# Fitting a nanobody to a bacterial LexA family regulator

This site poses a problem of mixed chemistry: its helices and loops put acidic and basic side chains right beside aromatic and aliphatic ones. A binder has to cover greasy surface without leaving nearby charges poorly partnered. The target is a bacterial LexA family transcriptional regulator, possibly just one domain of it.

Target sequence: MTVKSRGRRPENEITEPQRKTLNEIRLFLNERGFPPTIKELSAILGISHSSAHDQVSQLVRKGYMKREPRKARSLAITEKARDL

Starting nanobody: QVQLQESGGGLVQAGGSLRLSCAASGTTIRGRLMGWYRQAPGKERELVAGIDGDSSTYYADSVKGRFTISRDNAKNTVYLQMNSLKPEDTAVYYCAVDRGPAAVPRRSPFYWGQGTQVTVSS

Predicted complex (target, then binder):
Amino acid sequence: MTVKSRGRRPENEITEPQRKTLNEIRLFLNERGFPPTIKELSAILGISHSSAHDQVSQLVRKGYMKREPRKARSLAITEKARDL
Amino acid sequence: QVQLQESGGGLVQAGGSLRLSCAASGTTIRGRLMGWYRQAPGKERELVAGIDGDSSTYYADSVKGRFTISRDNAKNTVYLQMNSLKPEDTAVYYCAVDRGPAAVPRRSPFYWGQGTQVTVSS
């Protein structure tokens, strides 16, 4: 029997907002053939630009996405995200 | 209402060049994400090139270095310069304009043109 504490999340565990963000990026890629900008993503998610930036930054930090610095539309989904 | 008309397609020998044009009416292209897509017989439509409102570009790996997308906001037109054409570039080429960042998809994210045939012979 697994007893799960509701308070603490493992540091690398993806949050629900981060999962939604990843899924919208995946959908955008599938539909258009290139990744979204942060501005486009914030509009899709209905959140602020800074919130979208934070979500993407966490996905990159946690290894679910890669980004080339100072290159437009450089977001890529990594192998780690394939199981999500 | 919104109409996209492609032109400039045709038959060309391998190694040759073509310039496609896409004239928009019923909307301004200024500030909009636009793209060229292609569909070969029996294949899914695929991205060729995209350009955003800041004129930043994106290219499929298969065309990078050979094709150039550009825009002329005053003429409400987007272009695709295709150089060093190969038989595998044979397809119907479609112009697309994004409906807007907040209008991303419930159906298609794009308004689409009717397409123009490009045929590259050996």

Numbering runs sequentially along each chain, with no antibody scheme. All structures and binding effects here are computed, and only experiments could confirm them. Every swap is in the nanobody, made on the best design so far.

## Round 1: Leu33Arg and Asp98Glu

Leu33 is in CDR1 and Asp98 in CDR3. The starting design has no reliable placement on the target, so neither has known partners. The pair is predicted to bind worse and is dropped. The placement stays uncertain, leaving no structural explanation.

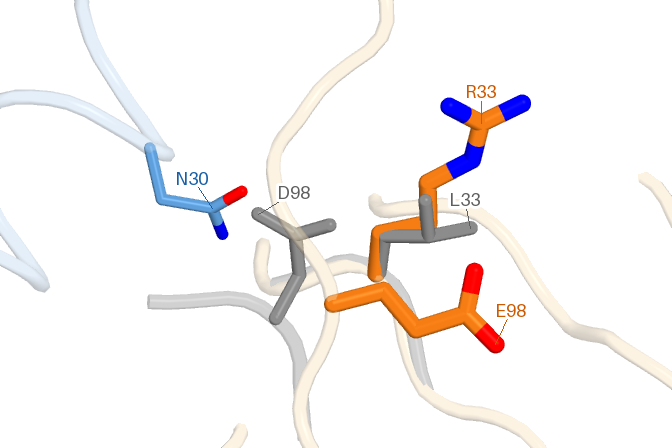
Leu33Arg and Asp98Glu near target Asn30, with the old binder laid onto the new pose, old side chains gray, new ones orange and target residues blue. In every panel, a dashed line is a polar contact in that particular model; the text counts only contacts that most of the models share.

## Round 2: Pro101Glu and Pro105Leu

These swaps replace two CDR3 prolines whose partners are likewise unknown. Together they are predicted to be roughly neutral, so the starting design stays. Neither new side chain settles against the target.

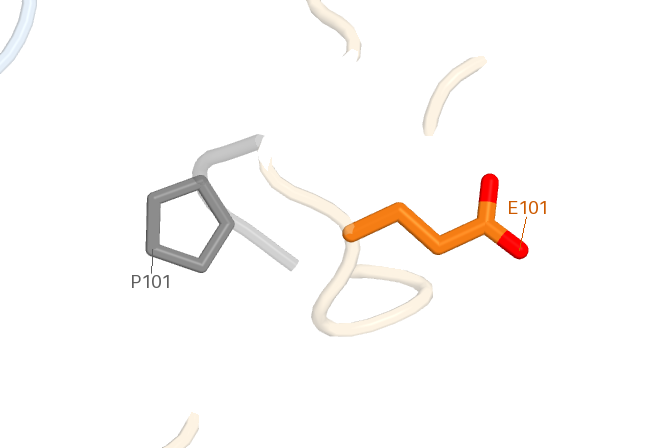
Pro101Glu, with the old binder laid onto the new pose and no target residue close enough to draw.

## Round 3: Pro105Ser

Now Pro105 alone changes, still without a defined contact. Predicted affinity increases, making this the best design so far. Ser105 has no consistent target partner here, so the effect may be indirect: a small residue free of proline's ring could let CDR3 settle differently.

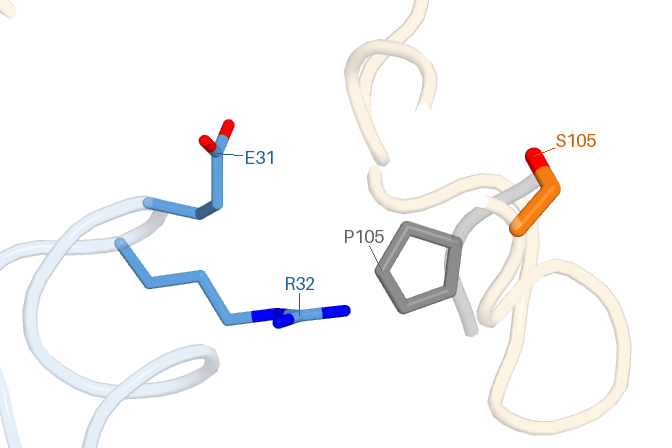
Pro105Ser with target Glu31 and Arg32.

## Round 4: Pro109Tyr

Pro109 in CDR3 rests against target Glu31 and Arg32. The calculation disfavors tyrosine, and it is not kept. The complex loses its well-defined arrangement, perhaps because this spot suits proline's compact ring and restricted backbone.

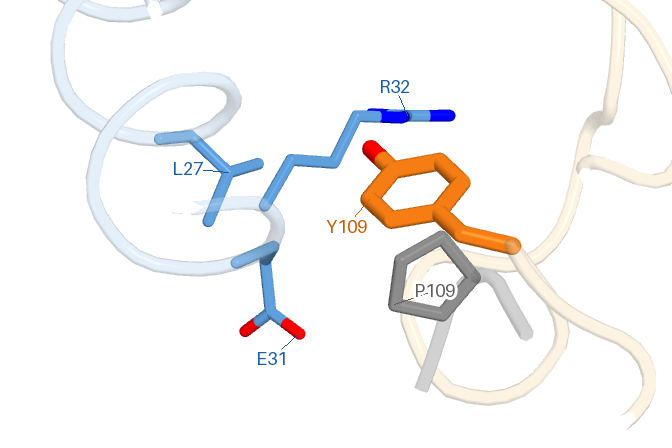
Pro109Tyr with target Leu27, Glu31 and Arg32.

## Round 5: Asp52Trp

Asp52 in CDR2 forms a salt bridge with target Arg73, while lying near the like charge of target Glu40. Predicted affinity decreases sharply, so aspartate stays. The variant cannot be placed with confidence. Losing the salt bridge and adding bulk probably outweigh any relief from repulsion.

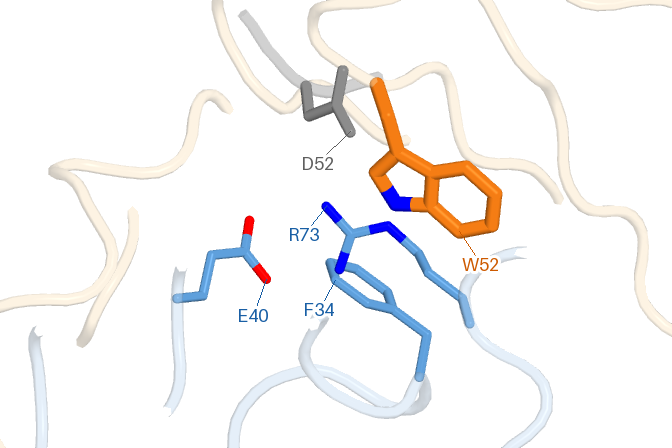
Asp52Trp with target Phe34, Glu40 and Arg73.

## Round 6: Ser56Asp and Tyr58Phe

In the CDR2 region, Ser56 has no regular partner, while Tyr58 lies against target Phe34, Pro35 and Arg73. This design is predicted to bind far better, and both swaps carry forward.

Asp56 also lacks a partner. Phe58 keeps target Phe34 and Arg73 but leaves Pro35, and framework Leu47 loses contact with target Gly33. Removing the hydroxyl may spare a poorly solvated polar group, or the added negative charge may help at a distance. Neither swap is isolated, so neither gets the credit.

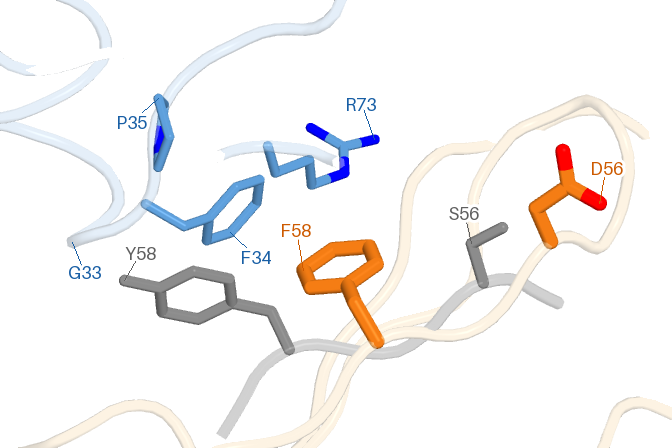
Tyr58Phe and Ser56Asp with target Gly33, Phe34, Pro35 and Arg73.

## Round 7: Leu33Ile and Pro109Leu

Leu33 now touches target Phe28 and Phe34, and Pro109 still meets target Glu31 and Arg32. The combination is predicted to be strongly deleterious and is discarded. Ile33 reaches only Phe34, while Leu109 keeps both of proline's partners. Altered packing at 33, a looser backbone at 109, or both could be responsible.

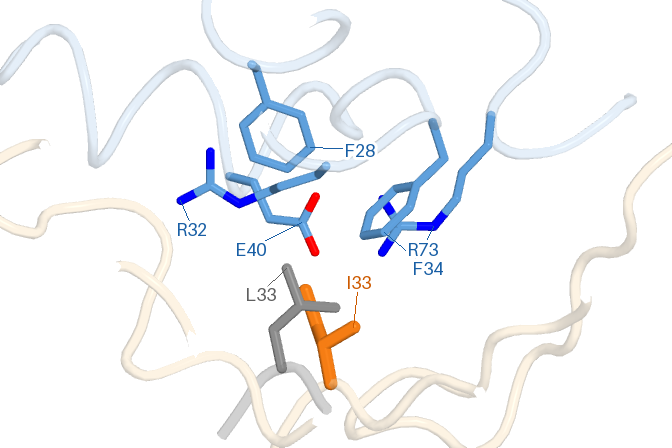
Leu33Ile with target Phe28, Arg32, Phe34, Glu40 and Arg73.

## Round 8: Leu33Ile

This round isolates the swap of Leu33, the neighbor of target Phe28 and Phe34. It is predicted to bind worse, so leucine stays. Again only the Phe34 contact survives, suggesting that branching nearer the backbone fits less well. The drop is smaller than in round 7, implying that Pro109Leu has its own cost there.

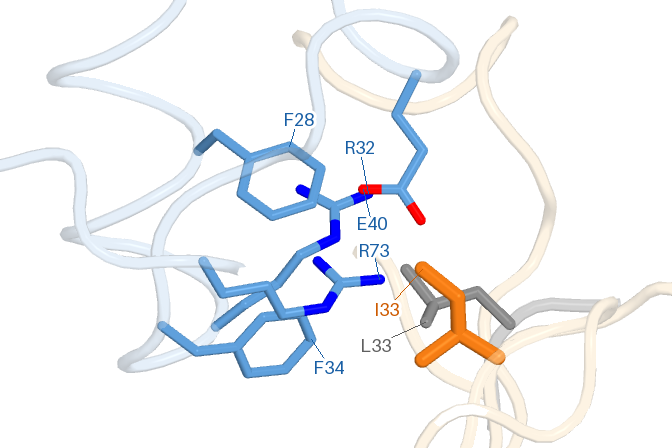
Leu33Ile alone, with target Phe28, Arg32, Phe34, Glu40 and Arg73.

## Round 9: Phe58Leu and Pro109Gly

Phe58 spans target Phe34 and Arg73, and Pro109 sits against target Glu31 and Arg32. The calculation strongly disfavors the pair, and both are dropped. Leu58 retains Phe34 but loses Arg73, whose flat charged group can stack against an aromatic ring. Gly109 trades proline's packing for a backbone hydrogen bond to Glu31. Either loss could matter.

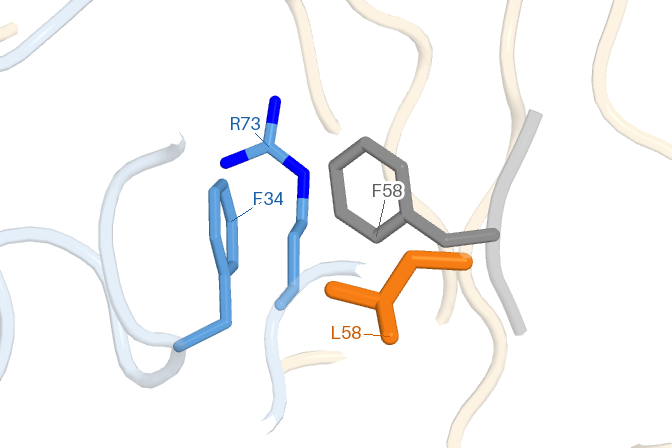
Phe58Leu with target Phe34 and Arg73.

## Round 10: Asp54Asn and Phe110Leu

Asp54 in CDR2 makes a salt bridge with target Lys39, and Phe110 in CDR3 leans on target Arg32. Predicted affinity decreases, and the original residues stay. Both partners remain in reach, but Asn54 offers only a hydrogen bond and Leu110 has no aromatic face. Each plausibly suits a positive partner less well, though their effects cannot be separated.

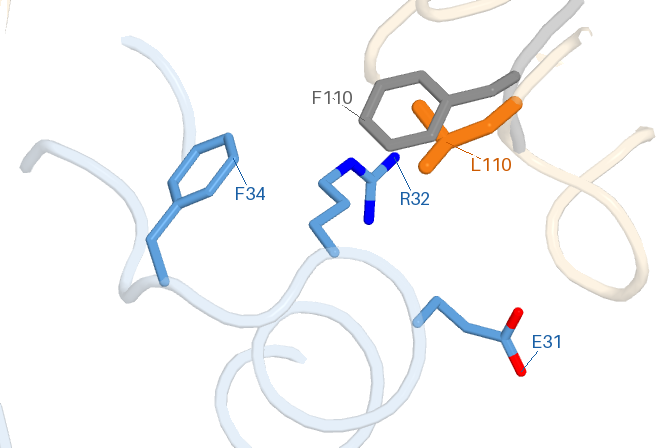
Phe110Leu with target Glu31, Arg32 and Phe34.

## Round 11: Leu33Tyr and Pro109Ala

These swaps revisit Leu33, beside target Phe28 and Phe34, and Pro109, beside target Glu31 and Arg32. The variant is predicted to bind far worse and is set aside. Tyr33 touches only Phe34, and Ala109 just grazes Arg32. In CDR2, Asp54 loses its salt bridge to target Lys39 and Asp52 no longer neighbors target Glu40, so the disturbance appears to spread.

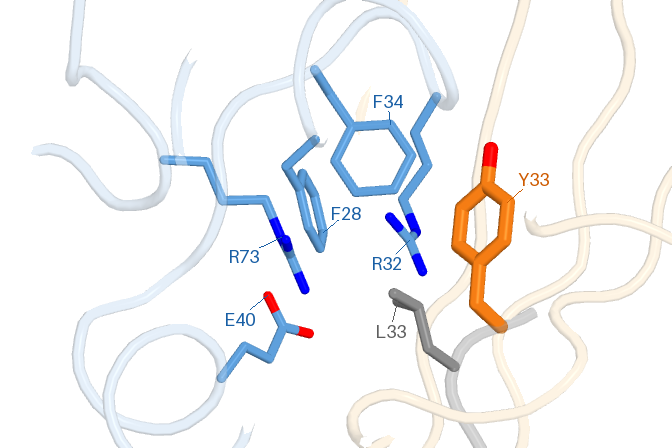
Leu33Tyr with target Phe28, Arg32, Phe34, Glu40 and Arg73.

## Round 12: Asp98Trp and Pro101Ile

In CDR3, Asp98 forms a salt bridge with target Arg32, while Pro101 brushes target Ala43 and Ile44. The pair is predicted to be highly deleterious and is not kept.

The nanobody shifts, with Trp98 against target Phe28 and Arg32, Ile101 against target Glu40 and Ile44, and Leu47 back on target Gly33. Meanwhile Leu33 leaves target Phe28, and the salt bridges from positions 98 and 54 disappear. The new packing apparently cannot repay those losses.

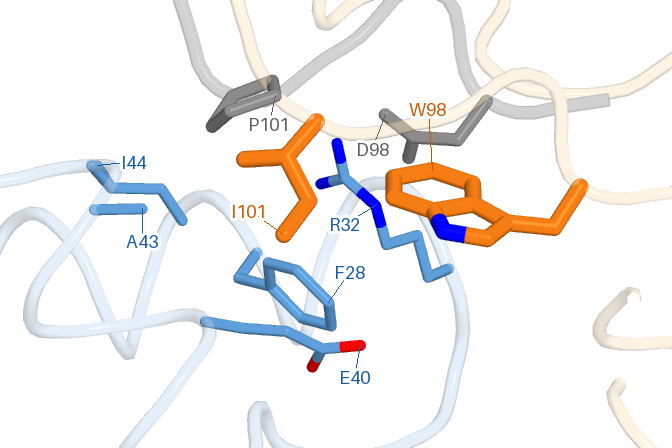
Pro101Ile and Asp98Trp with target Phe28, Arg32, Glu40, Ala43 and Ile44.

## Round 13: Asp52Ser and Phe58Ser

Both residues engage target Arg73: Asp52 by charge, near target Glu40, and Phe58 by a ring that also meets target Phe34. Predicted affinity falls steeply, and both swaps are dropped. No dependable binding geometry remains, probably because serine supplies neither the charge nor the broad nonpolar surface.

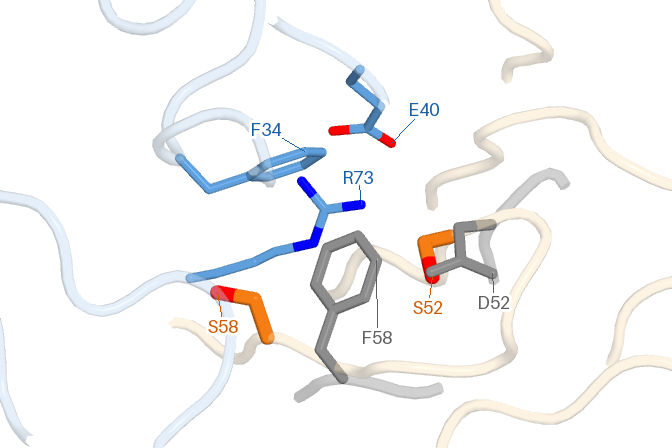
Asp52Ser and Phe58Ser with target Phe34, Glu40 and Arg73.

## Round 14: Met34Ser and Gly100Thr

Neither the nanobody's Met34 in CDR1 nor Gly100 in CDR3 holds a lasting target contact. The calculation favors this pair, which becomes the best design so far.

The new residues have no steady partners either, but Ala103 gains a backbone hydrogen bond to target Arg32, and Val104 now nestles against target Ala43 and Ile44. One or both swaps may reposition CDR3. Leu33 loses target Phe28, so that contact seems dispensable in this arrangement.

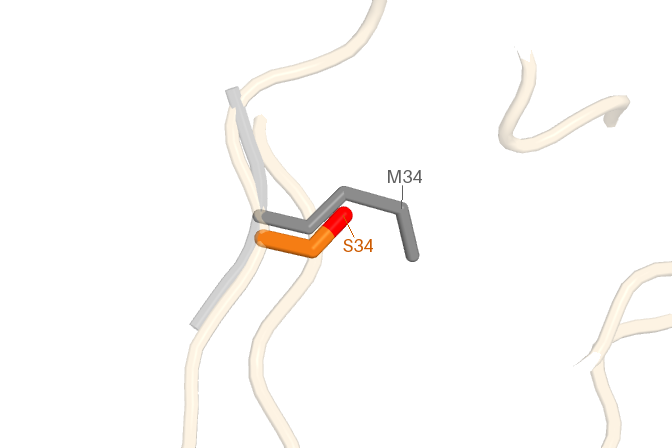
Met34Ser, with no target residue close enough to draw.

## Round 15: Val104Ile and Phe110Tyr

Val104 covers target Ala43 and Ile44, and Phe110 lies against target Arg32. These conservative swaps are predicted to bind worse together and are discarded.

Tyr110 keeps Arg32, but Ile104 only skims Ile44, and Ser105 loses a backbone hydrogen bond it has by now formed with Arg32. Leu33 regains target Phe28, and framework Lys64 leaves the like charge of target Lys71, yet neither compensates. Extra bulk at either position may unseat CDR3.

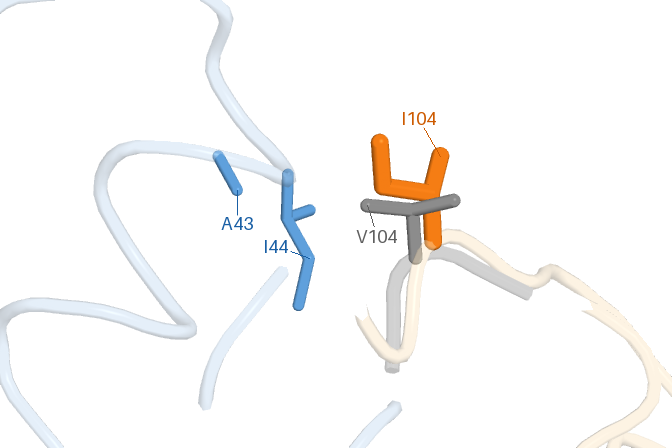
Val104Ile with target Ala43 and Ile44.

## Round 16: Ser105Trp

Ser105 holds target Arg32 through that backbone hydrogen bond. Tryptophan is predicted to be deleterious, so serine stays. Trp105 finds no stable partner, and neighboring Val104 loses target Ile44. The large ring probably disturbs a loop shape that serine permits.

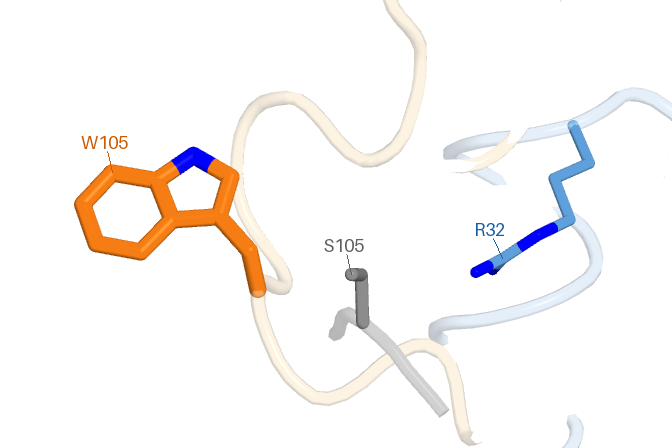
Ser105Trp with target Arg32.

## The resulting design and the target's preferences

The overall best is the round 14 design, carrying Met34Ser, Ser56Asp, Tyr58Phe, Gly100Thr and Pro105Ser. It is predicted to bind far better than the start, with a confidently modelled interface.

Final nanobody: QVQLQESGGGLVQAGGSLRLSCAASGTTIRGRLSGWYRQAPGKERELVAGIDGDSDTFYADSVKGRFTISRDNAKNTVYLQMNSLKPEDTAVYYCAVDRTPAAVSRRSPFYWGQGTQVTVSS

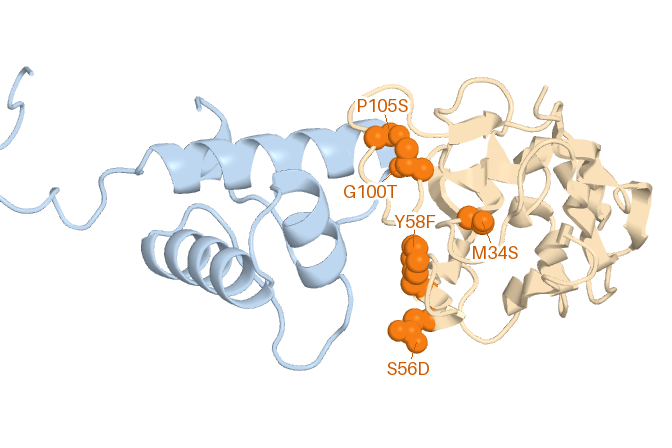
The whole final complex, with the target pale blue, the binder pale orange and side chains that differ from the start as orange spheres.

The predictions favor surrounding target Arg32 with Asp98 for charge, Phe110 and compact Pro109 for packing, and backbone hydrogen bonds from Ala103 and a small residue at 105. Framework Tyr37 also lies against that arginine and hydrogen-bonds to its backbone.

Target Phe34 takes nonpolar contacts from Leu33, Leu47 and Phe58, whose ring also meets target Arg73. Acidic side chains at 52 and 54 pair with target Arg73 and Lys39, and Val104 fits target Ala43 and Ile44. Two further contacts go untested: Arg106 forms a salt bridge with target Glu24 while touching Leu27, and Ser108 makes a backbone hydrogen bond to target Glu31.

The calculations argue against removing the salt-bridging aspartates, replacing Pro109 or Leu33, losing the rings at 58 and 110, or adding bulk at 104 and 105, though several of these lessons rest on paired swaps. They favor preserving these charge pairs and close fits while exploring nearby loop positions that do not themselves touch the target.